The target is NADH dehydrogenase subunit E from Clostridiales Family XVII. Incertae Sedis, possibly a single domain of it.

Target sequence: MKPEWQQWAEEAKREFPKANSALLPLLHRIQSAEGWLSPETLQDVASLLNLPVQYVESVASFYTLFYKEPVGKKVVHVCVGLSCMLAGSDRLMHNLEDKLGIKQGQTTPDGEYTLLEAECLAACDLAPVAQVNLRYRGPIPPEEPDRLLKEEEVSS

The starting design is a 67-residue minibinder with three helices: QLSEKEVKQILEEAYLLMMENKKKGPSKIIKEELIYLINMFLKNGEDSDYLSFVRDQAKDIIEILKQ

Backbone model:
Amino acid sequence: MKPEWQQWAEEAKREFPKANSALLPLLHRIQSAEGWLSPETLQDVASLLNLPVQYVESVASFYTLFYKEPVGKKVVHVCVGLSCMLAGSDRLMHNLEDKLGIKQGQTTPDGEYTLLEAECLAACDLAPVAQVNLRYRGPIPPEEPDRLLKEEEVSS
Amino acid sequence: QLSEKEVKQILEEAYLLMMENKKKGPSKIIKEELIYLINMFLKNGEDSDYLSFVRDQAKDIIEILKQ
């Protein structure tokens, strides 16, 4: 357990007085610093907030924004819902896999990208849609995966 | 009414709006829509141990969105 996490837990509890309400902000802040949430990290958070370990693990597993394994600097989620599949998201995913040299669920060797599947709320008018670090991008022509990768650098 | 997947997506969107966006906050229409959907989940959901933490999260997010 890193020393600064105690202070971060106290800050989260001041903003969100119930221990289970402070959990999301604390997990998010630790993940931003560590890159992902290891089992040991989840145990430490449970201790910091006096919550059951199973509760913390359930919350971390429930939300897609928490990573329970090491991930790249840029996490790309490609929508695989029905509307996006009809618009070619399977081809977009395959082209991203080829471009990055990895399969879905993997991280590039240089640690720059992780490629994941996701469901999307945005619906069919943005299909094919993806997220880069939880920001929506779409529509992305399946044959132009670079739009997804390049546009992230300009922070739009 | 709402599936677990839909509830997850709504809560994640609300959380990201609170924490990732600056203090500008979401538009009034988006905020009201999220509050309505979360309240519908809270009103219509069955109590179960599996979803109890989701209900706790939903109640806290509603309070923050109303700020």
């Amino acid at each position: 357990m890193k020393p600064e996490w105690q202070q971060w837990a106290e800050e989260a509890k001041r903003e969100f007085p119930k221990a289970n309400s402070a959990l999301l902000p604390l997990l998010h802040r630790i993940q931003s610093a560590e890159g992902w949430l290891s089992p040991e990290t989840l145990q430490d958070v449970a201790s910091l907030l006096n919550l059951p370990v199973q509760y913390v693990e359930s919350v971390a597993s429930f939300y897609t924004l928490f990573y329970k394994e090491p991930v790249g600097k840029k996490v790309v989620h490609v929508c695989v819902g029905l509307s996006c599949m009809l618009a070619g998201s399977d081809r977009l995913m395959h082209n991203l896999e080829d471009k990055l040299g990895i399969k879905q669920g993997q991280t590039t060797p240089d640690g720059e990208y992780t490629l994941l599947e996701a469901e999307c709320l945005a619906a069919c008018d943005l299909a094919p849609v993806a997220q880069v670090n939880l920001r929506y991008r779409g529509p992305i022509p399946p044959e132009e995966p670079d739009r997804l990768l390049k546009e992230e650098e300009v922070s739009s | 009414q709402l599936s677990e997947k839909e509830v997850k997506q709504i809560l994640e969107e609300a959380y990201l709006l609170m924490m990732e966006n600056k203090k500008k906050g979401p538009s009034k229409i988006i905020k009201e829509e999220l509050i309505y959907l979360i309240n519908m989940f809270l009103k219509n959901g069955e109590d179960s141990d599996y979803l109890s933490f989701v209900r706790d999260q939903a109640k806290d997010i509603i309070e923050i969105l109303k700020q």

The target's site combines a helical surface, including Phe62, with loops around Thr64 and Leu121. All structures and binding effects here are computed, and none is measured. Each mutant is compared with the baseline, the best design so far, and mutations are always in the binder.

Where does the mutant with Gln9 to Tyr and Glu13 to Asp stand against the baseline? Ahead in predicted binding, so both mutations are kept. Tyr9 retains glutamine's contact with target Leu121 and also reaches Glu119. Asp13 trades packing against target Leu121 for hydrogen bonds to Tyr136 and the Ala122 backbone. The shorter acid may fit this loop better, though either mutation could explain the gain.

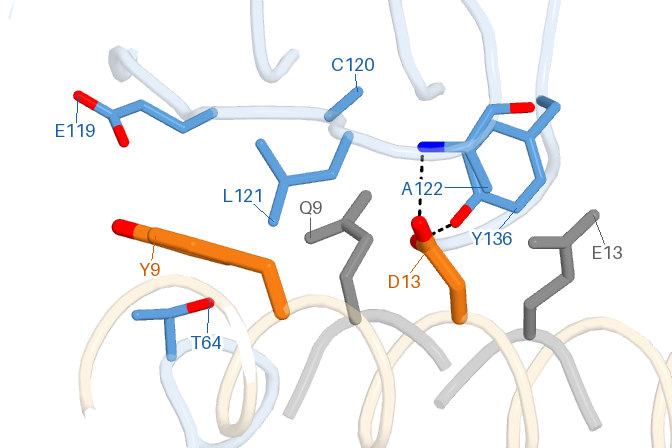
Gln9 to Tyr and Glu13 to Asp near target Glu119, Leu121, Ala122 and Tyr136, with old side chains gray, new ones orange and target residues blue. Here and below, any dashes link polar atoms that lie close in one sampled model; the text follows the consensus of the predictions, so the two can differ.

True or false: Asp13 to Asn, Glu20 to Lys and Glu63 to Arg together weaken binding. True, by prediction, and the complex cannot be modelled reliably. The mutations put at risk Asp13's hydrogen bonds and Glu63's salt bridge with target Lys18, while Lys20 may bring positive charge near target Arg135.

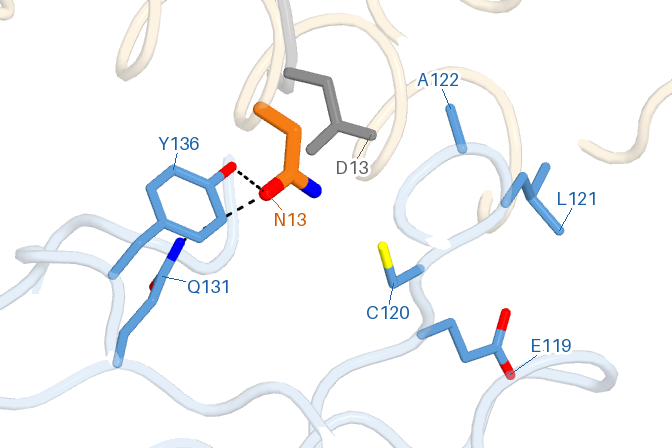
Asp13 to Asn near target Leu121, Ala122 and Tyr136.

Do Lys5 to Gly, Leu16 to Phe, Met19 to Gly and Lys22 to Arg reduce affinity? Yes, predicted affinity falls. Gly5 loses the salt bridge to target Glu119, and Phe16 lacks leucine's contact with target Tyr136, although Arg22 pairs with target Glu15. The glycines may also loosen the first helix.

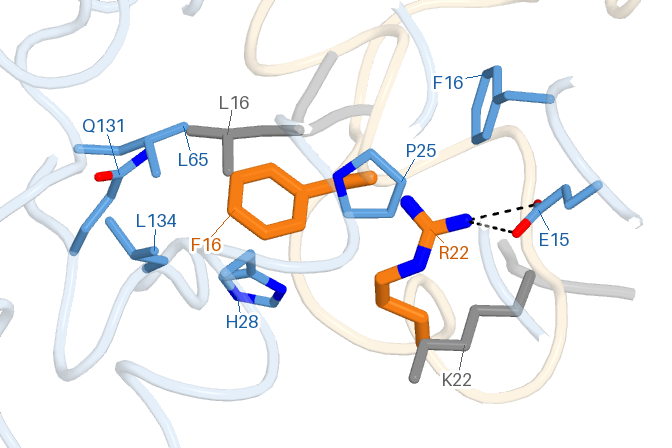
Leu16 to Phe and Lys22 to Arg with target Glu15, Leu65 and Leu134.

What is the binding verdict on Pro26 to Leu? Favorable: predicted binding is stronger, and Leu26 joins the baseline. Neither side chain has a lasting target contact at this loop position, but binder Asp60 gains a salt bridge with target Lys18. Removing proline's backbone constraint may help indirectly.

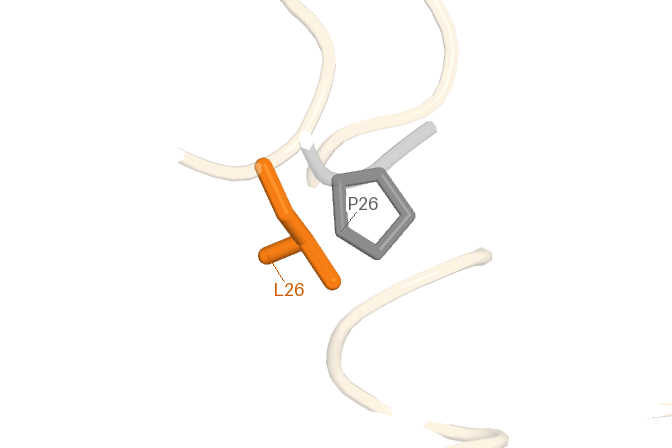
Pro26 to Leu, with no target residue close enough to draw.

How do Glu4 to Ile, Lys8 to Gln, Met19 to Ile and Glu20 to Asp affect complex formation? They are predicted to disfavor it. Position 4 leaves target Phe62, position 8 leaves Tyr63, and position 19 moves from Phe16 to His28. Binder Tyr15 and Met18 also lose target Phe16. This lost packing may outweigh Asp20's new salt bridge with target Arg135.

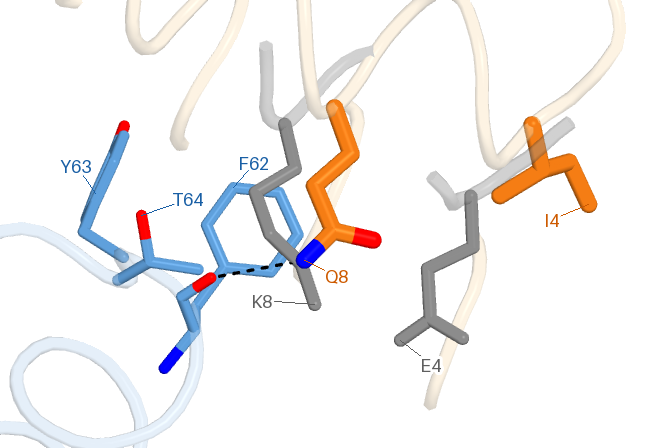
Lys8 to Gln and Glu4 to Ile beside target Phe62, Tyr63 and Thr64.

Where do Asp13 to Glu, Leu16 to Tyr and Leu34 to Phe leave the design? Far behind the baseline in predicted binding, with no dependable placement. Asp13 bonds to the target's Leu121 and Ala122 backbone, Leu16 lies against target Leu134 and Tyr136, and Leu34 grazes target Ala122. Enlarging all three may crowd this region.

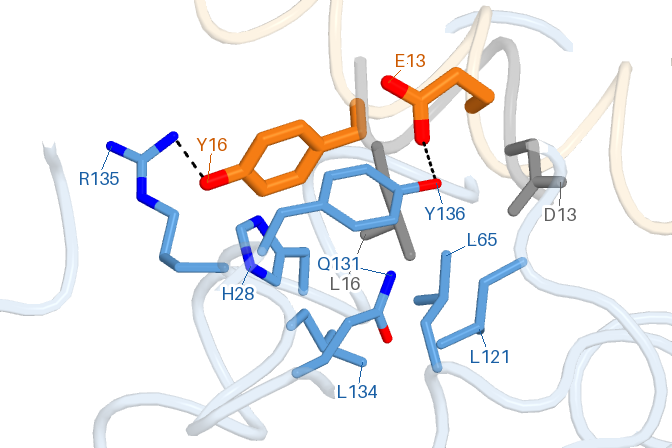
Asp13 to Glu and Leu16 to Tyr near target Leu121, Leu134 and Tyr136.

True or false: Tyr9 to Arg, Tyr15 to His and Met19 to Gln weaken binding. True, predicted binding is much weaker, and no credible complex emerges. In the baseline, Tyr15 covers target Phe16, Leu24 and Pro25 and hydrogen-bonds to His28, while Tyr9 meets target Leu121 and Met19 meets target Phe16. More polar replacements probably suit these nonpolar surfaces poorly.

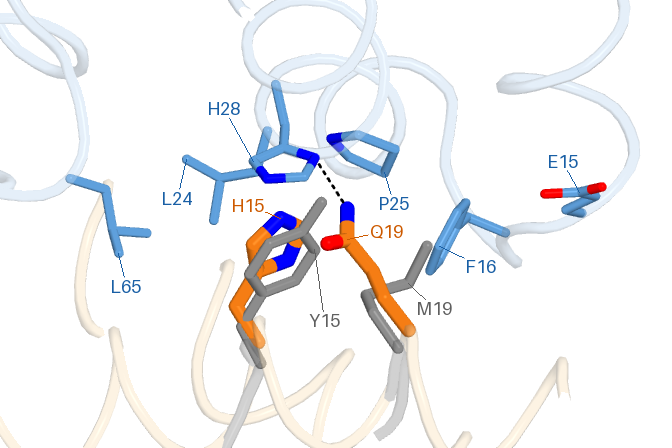
Tyr15 to His and Met19 to Gln with target Phe16, Leu24, Pro25 and His28.

Does Ile64 to Lys reduce affinity? Yes, modelled affinity decreases. Lysine keeps isoleucine's contact with target Phe16 and forms a salt bridge with target Glu15. However, binder Lys22 loses its own bridge to that glutamate, and binder Tyr15 leaves Phe16, so the new pairing may be only an exchange.

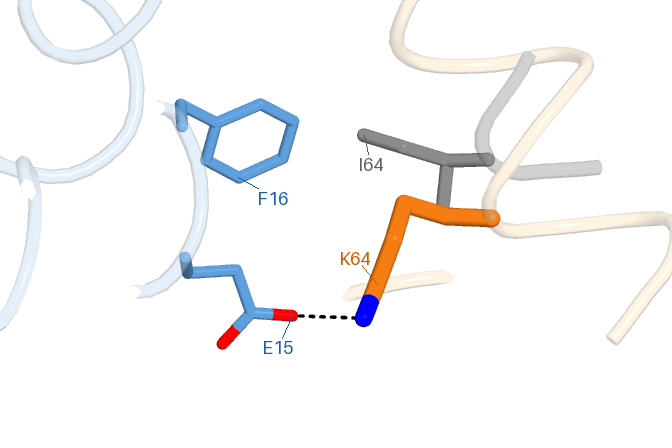
Ile64 to Lys beside target Glu15 and Phe16.

What is the verdict on Met18 to Leu, Glu20 to Trp, Lys22 to Arg and Gln57 to Val? Very unfavorable: predicted binding is far weaker, and the binder's position is uncertain. Valine cannot reproduce Gln57's hydrogen bonds to target Tyr63 and the Asn20 backbone. That is one plausible cause, but the other mutations also alter contacts, with target Phe16, Tyr136 and Glu15.

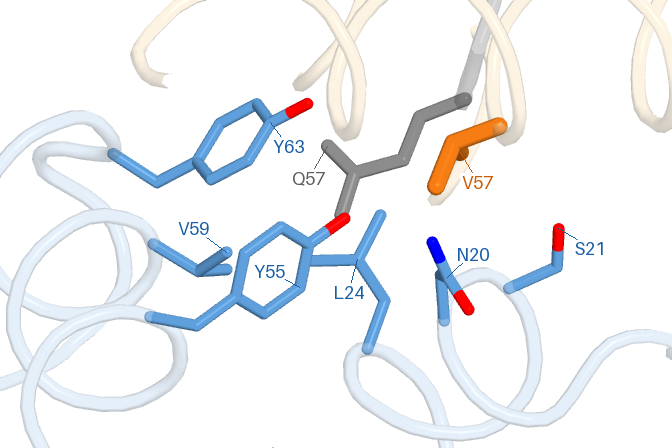
Gln57 to Val near target Asn20, Leu24 and Tyr63.

How do Glu20 to Tyr, Tyr50 to Lys and Phe53 to Ile affect complex formation? They are predicted to favor it, and all three carry forward. Position 20 leaves target Tyr136 to lie against Leu134 and Arg135 and hydrogen-bond to His28. Ile53 stays against target Tyr55, Ser58 and Val59, adding a bond from its backbone to Tyr55. It gives up target Phe62, which Lys50 now touches. The individual contributions are unresolved.

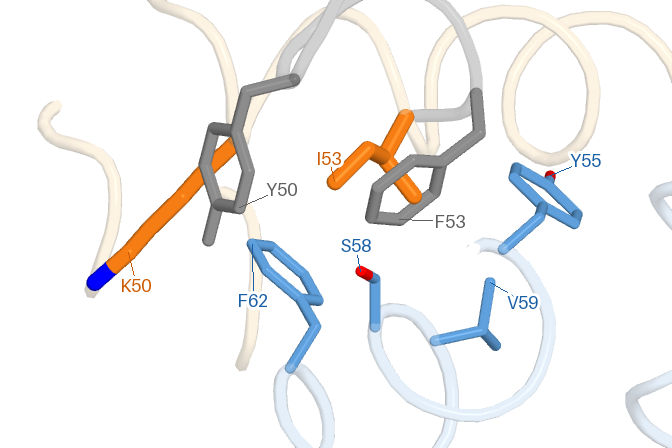
Phe53 to Ile and Tyr50 to Lys with target Tyr55, Ser58, Val59 and Phe62.

Where does the mutant with Leu11 to Asn and Lys22 to Ala stand? Well behind the baseline in computed binding, without a trustworthy bound structure. Asparagine is a polar substitute for the leucine against target Tyr63, and alanine cannot form Lys22's salt bridge with target Glu15. Either change could matter.

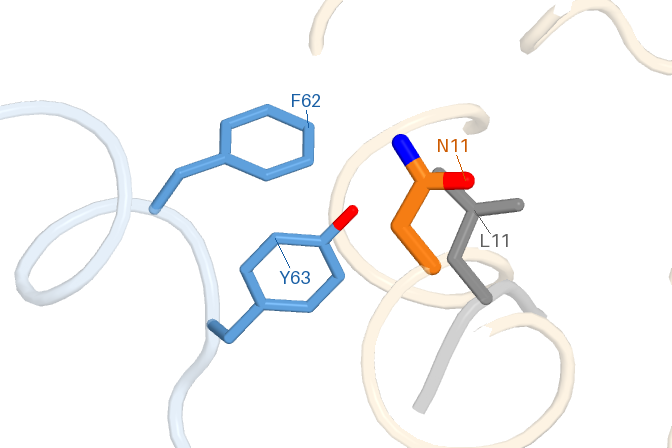
Leu11 to Asn beside target Phe62 and Tyr63.

True or false: Lys24 to Ser weakens binding. True, it is predicted to be weaker. Neither residue holds a target contact from this loop, so the effect is probably indirect: binder Lys22 loses its bridge to target Glu15, and binder Tyr9 leaves target Thr64.

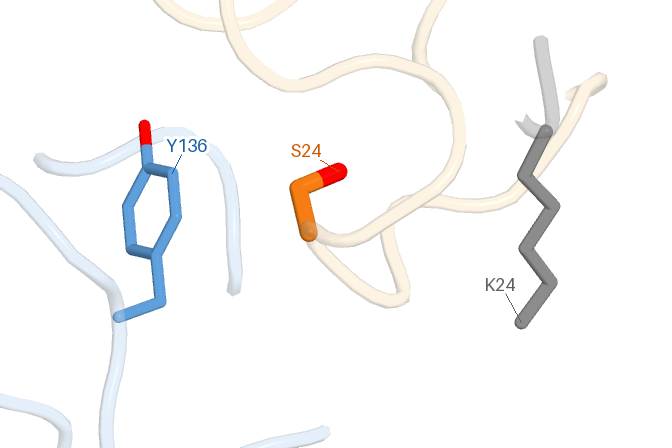
Lys24 to Ser with target Tyr136, the old binder overlaid on the new pose.

Do Glu6 to Arg and Lys22 to Arg reduce affinity? Yes, predicted affinity drops. Arg22 preserves the bridge to target Glu15, while position 6 loses a faint contact with target Leu121. Binder Lys5 also loses its bridge to target Glu119, perhaps because the neighboring charge reversal disturbs it.

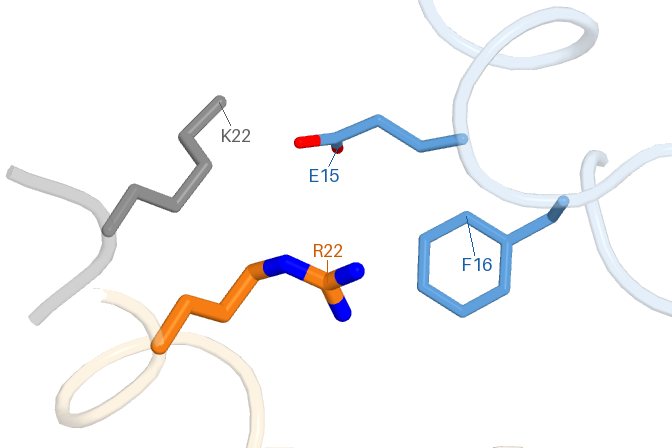
Lys22 to Arg near target Glu15 and Phe16.

What is the verdict on Tyr9 to Phe, Asp13 to Glu and Leu51 to Arg? Strongly unfavorable in the prediction, and the binder moves on the target. Phe9 slides from target Thr64 and Glu119 toward Cys120 and Ala122. Glu13 still bonds to target Tyr136 but loses the bonds to the loop's backbone, again suggesting that aspartate's length fits better. Arg51 abandons leucine's contact with target Phe62.

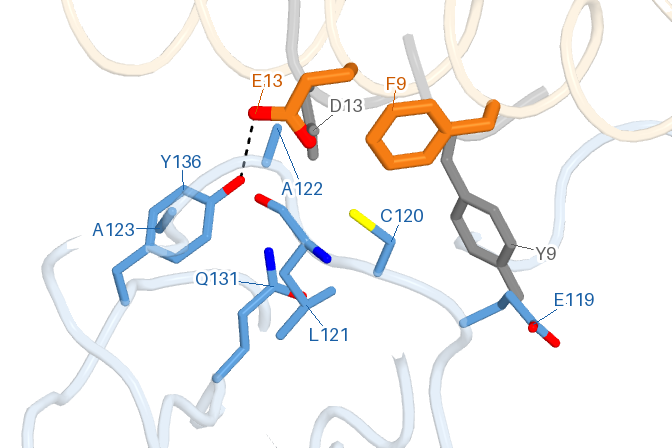
Asp13 to Glu and Tyr9 to Phe near target Glu119, Leu121, Ala122 and Tyr136.

How do Lys8 to Arg, Met19 to Lys, Asp56 to Gln and Ile64 to Lys affect complex formation? They are predicted to favor it, and all four enter the baseline. Arg8 loses target Tyr63 and Thr64 but bonds to the Phe62 backbone. Lys19, which as methionine only brushed the target, takes over the Glu15 salt bridge from Lys22. Gln56 trades a hydrogen bond with target Asn20 for packing against Lys18 and Asn20 and a bond from its backbone to Ser21. Lys64 stays against target Phe16 and bonds to the Glu15 backbone. It was unfavorable alone, so it either depends on context or is outweighed here.

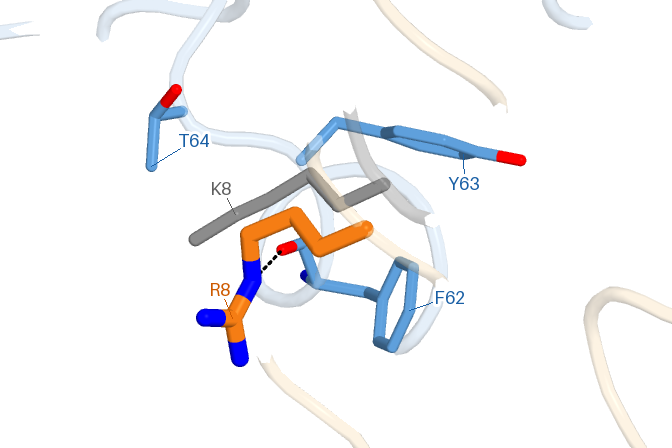
Lys8 to Arg beside target Phe62, Tyr63 and Thr64.

Where do Ile30 to Tyr and Gln57 to Leu leave the design? Far behind the baseline in predicted binding. Tyr30 extends isoleucine's contact with target Ala122 to Ala123. Leu57 keeps glutamine's packing but loses the hydrogen bonds to target Asn20, Tyr55 and Tyr63. Together with the valine mutant, this suggests that position 57 needs a polar tip, though neither mutant isolates it.

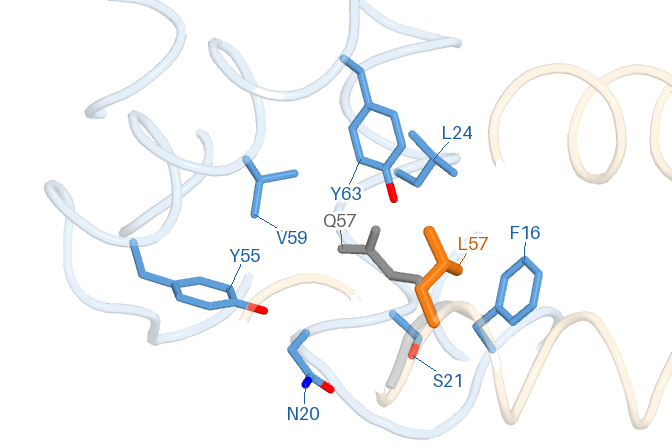
Gln57 to Leu among target Asn20, Leu24, Tyr55 and Tyr63.

True or false: Ile53 to Phe and Ile62 to Leu weaken binding. True, according to the prediction. Phe53 keeps isoleucine's contacts and regains target Phe62, while binder position 62 stays off the interface. The contacts do not explain the decline.

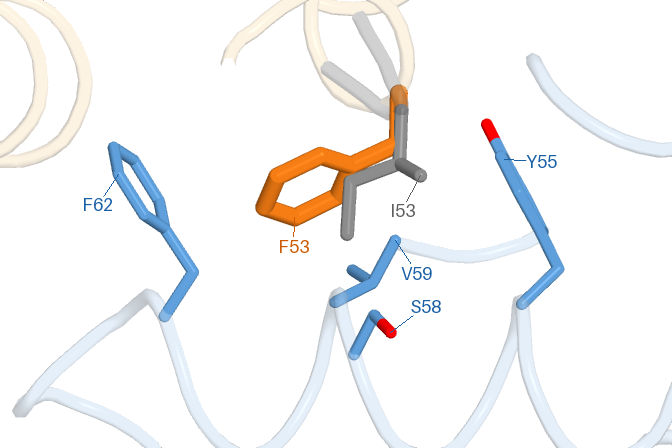
Ile53 to Phe with target Tyr55, Ser58, Val59 and Phe62.

Do Lys24 to Ser, Ile53 to Phe and Val54 to Ile reduce affinity? Yes, computed affinity declines. Phe53 again reaches target Phe62, and Ile54 meets Phe62 and Tyr63 as valine does, but binder Gln57 loses its packing against Tyr63. The larger side chains may crowd this patch, although Ser24, still off the interface, was already unfavorable alone.

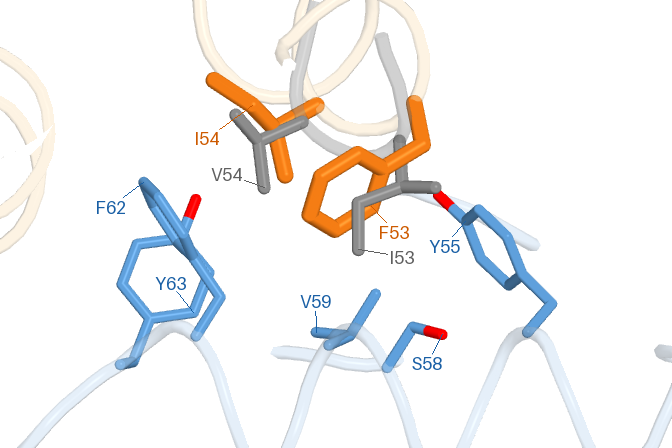
Ile53 to Phe and Val54 to Ile near target Tyr55, Phe62 and Tyr63.

The best design combines Arg8, Tyr9, Asp13, Lys19, Tyr20, Leu26, Lys50, Ile53, Gln56 and Lys64. It is predicted to bind far better than the start, with a confidently modelled interface.

Final sequence: QLSEKEVRYILEDAYLLMKYNKKKGLSKIIKEELIYLINMFLKNGEDSDKLSIVRQQAKDIIEKLKQ

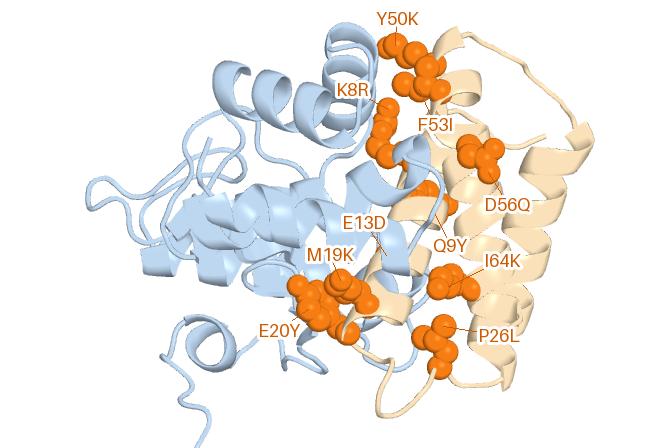
The final complex, target pale blue and binder pale orange, with side chains that differ from the start as orange spheres.

On the binder's first helix, the predictions favor a short acid at position 13 for the backbone of the target's Ala122 loop, tyrosines at 15 and 20 around target His28, and tyrosine at 9 by target Glu119. Lysines at 5 and 19 pair with target Glu119 and Glu15. Binder Glu12, never varied, bonds to target Thr64 and Leu65.

On the third helix, they favor Gln57 for hydrogen bonding and modest nonpolar side chains at 51, 53 and 54 for the target's aromatic patch of Tyr55, Phe62 and Tyr63. In the binder's loop, they prefer Leu26 and Lys24.

They argue against lengthening Asp13, making position 57 nonpolar, adding bulk at 16 or 53, and placing glycine in the first helix. Most of these preferences come from combined mutations, so they remain inferences.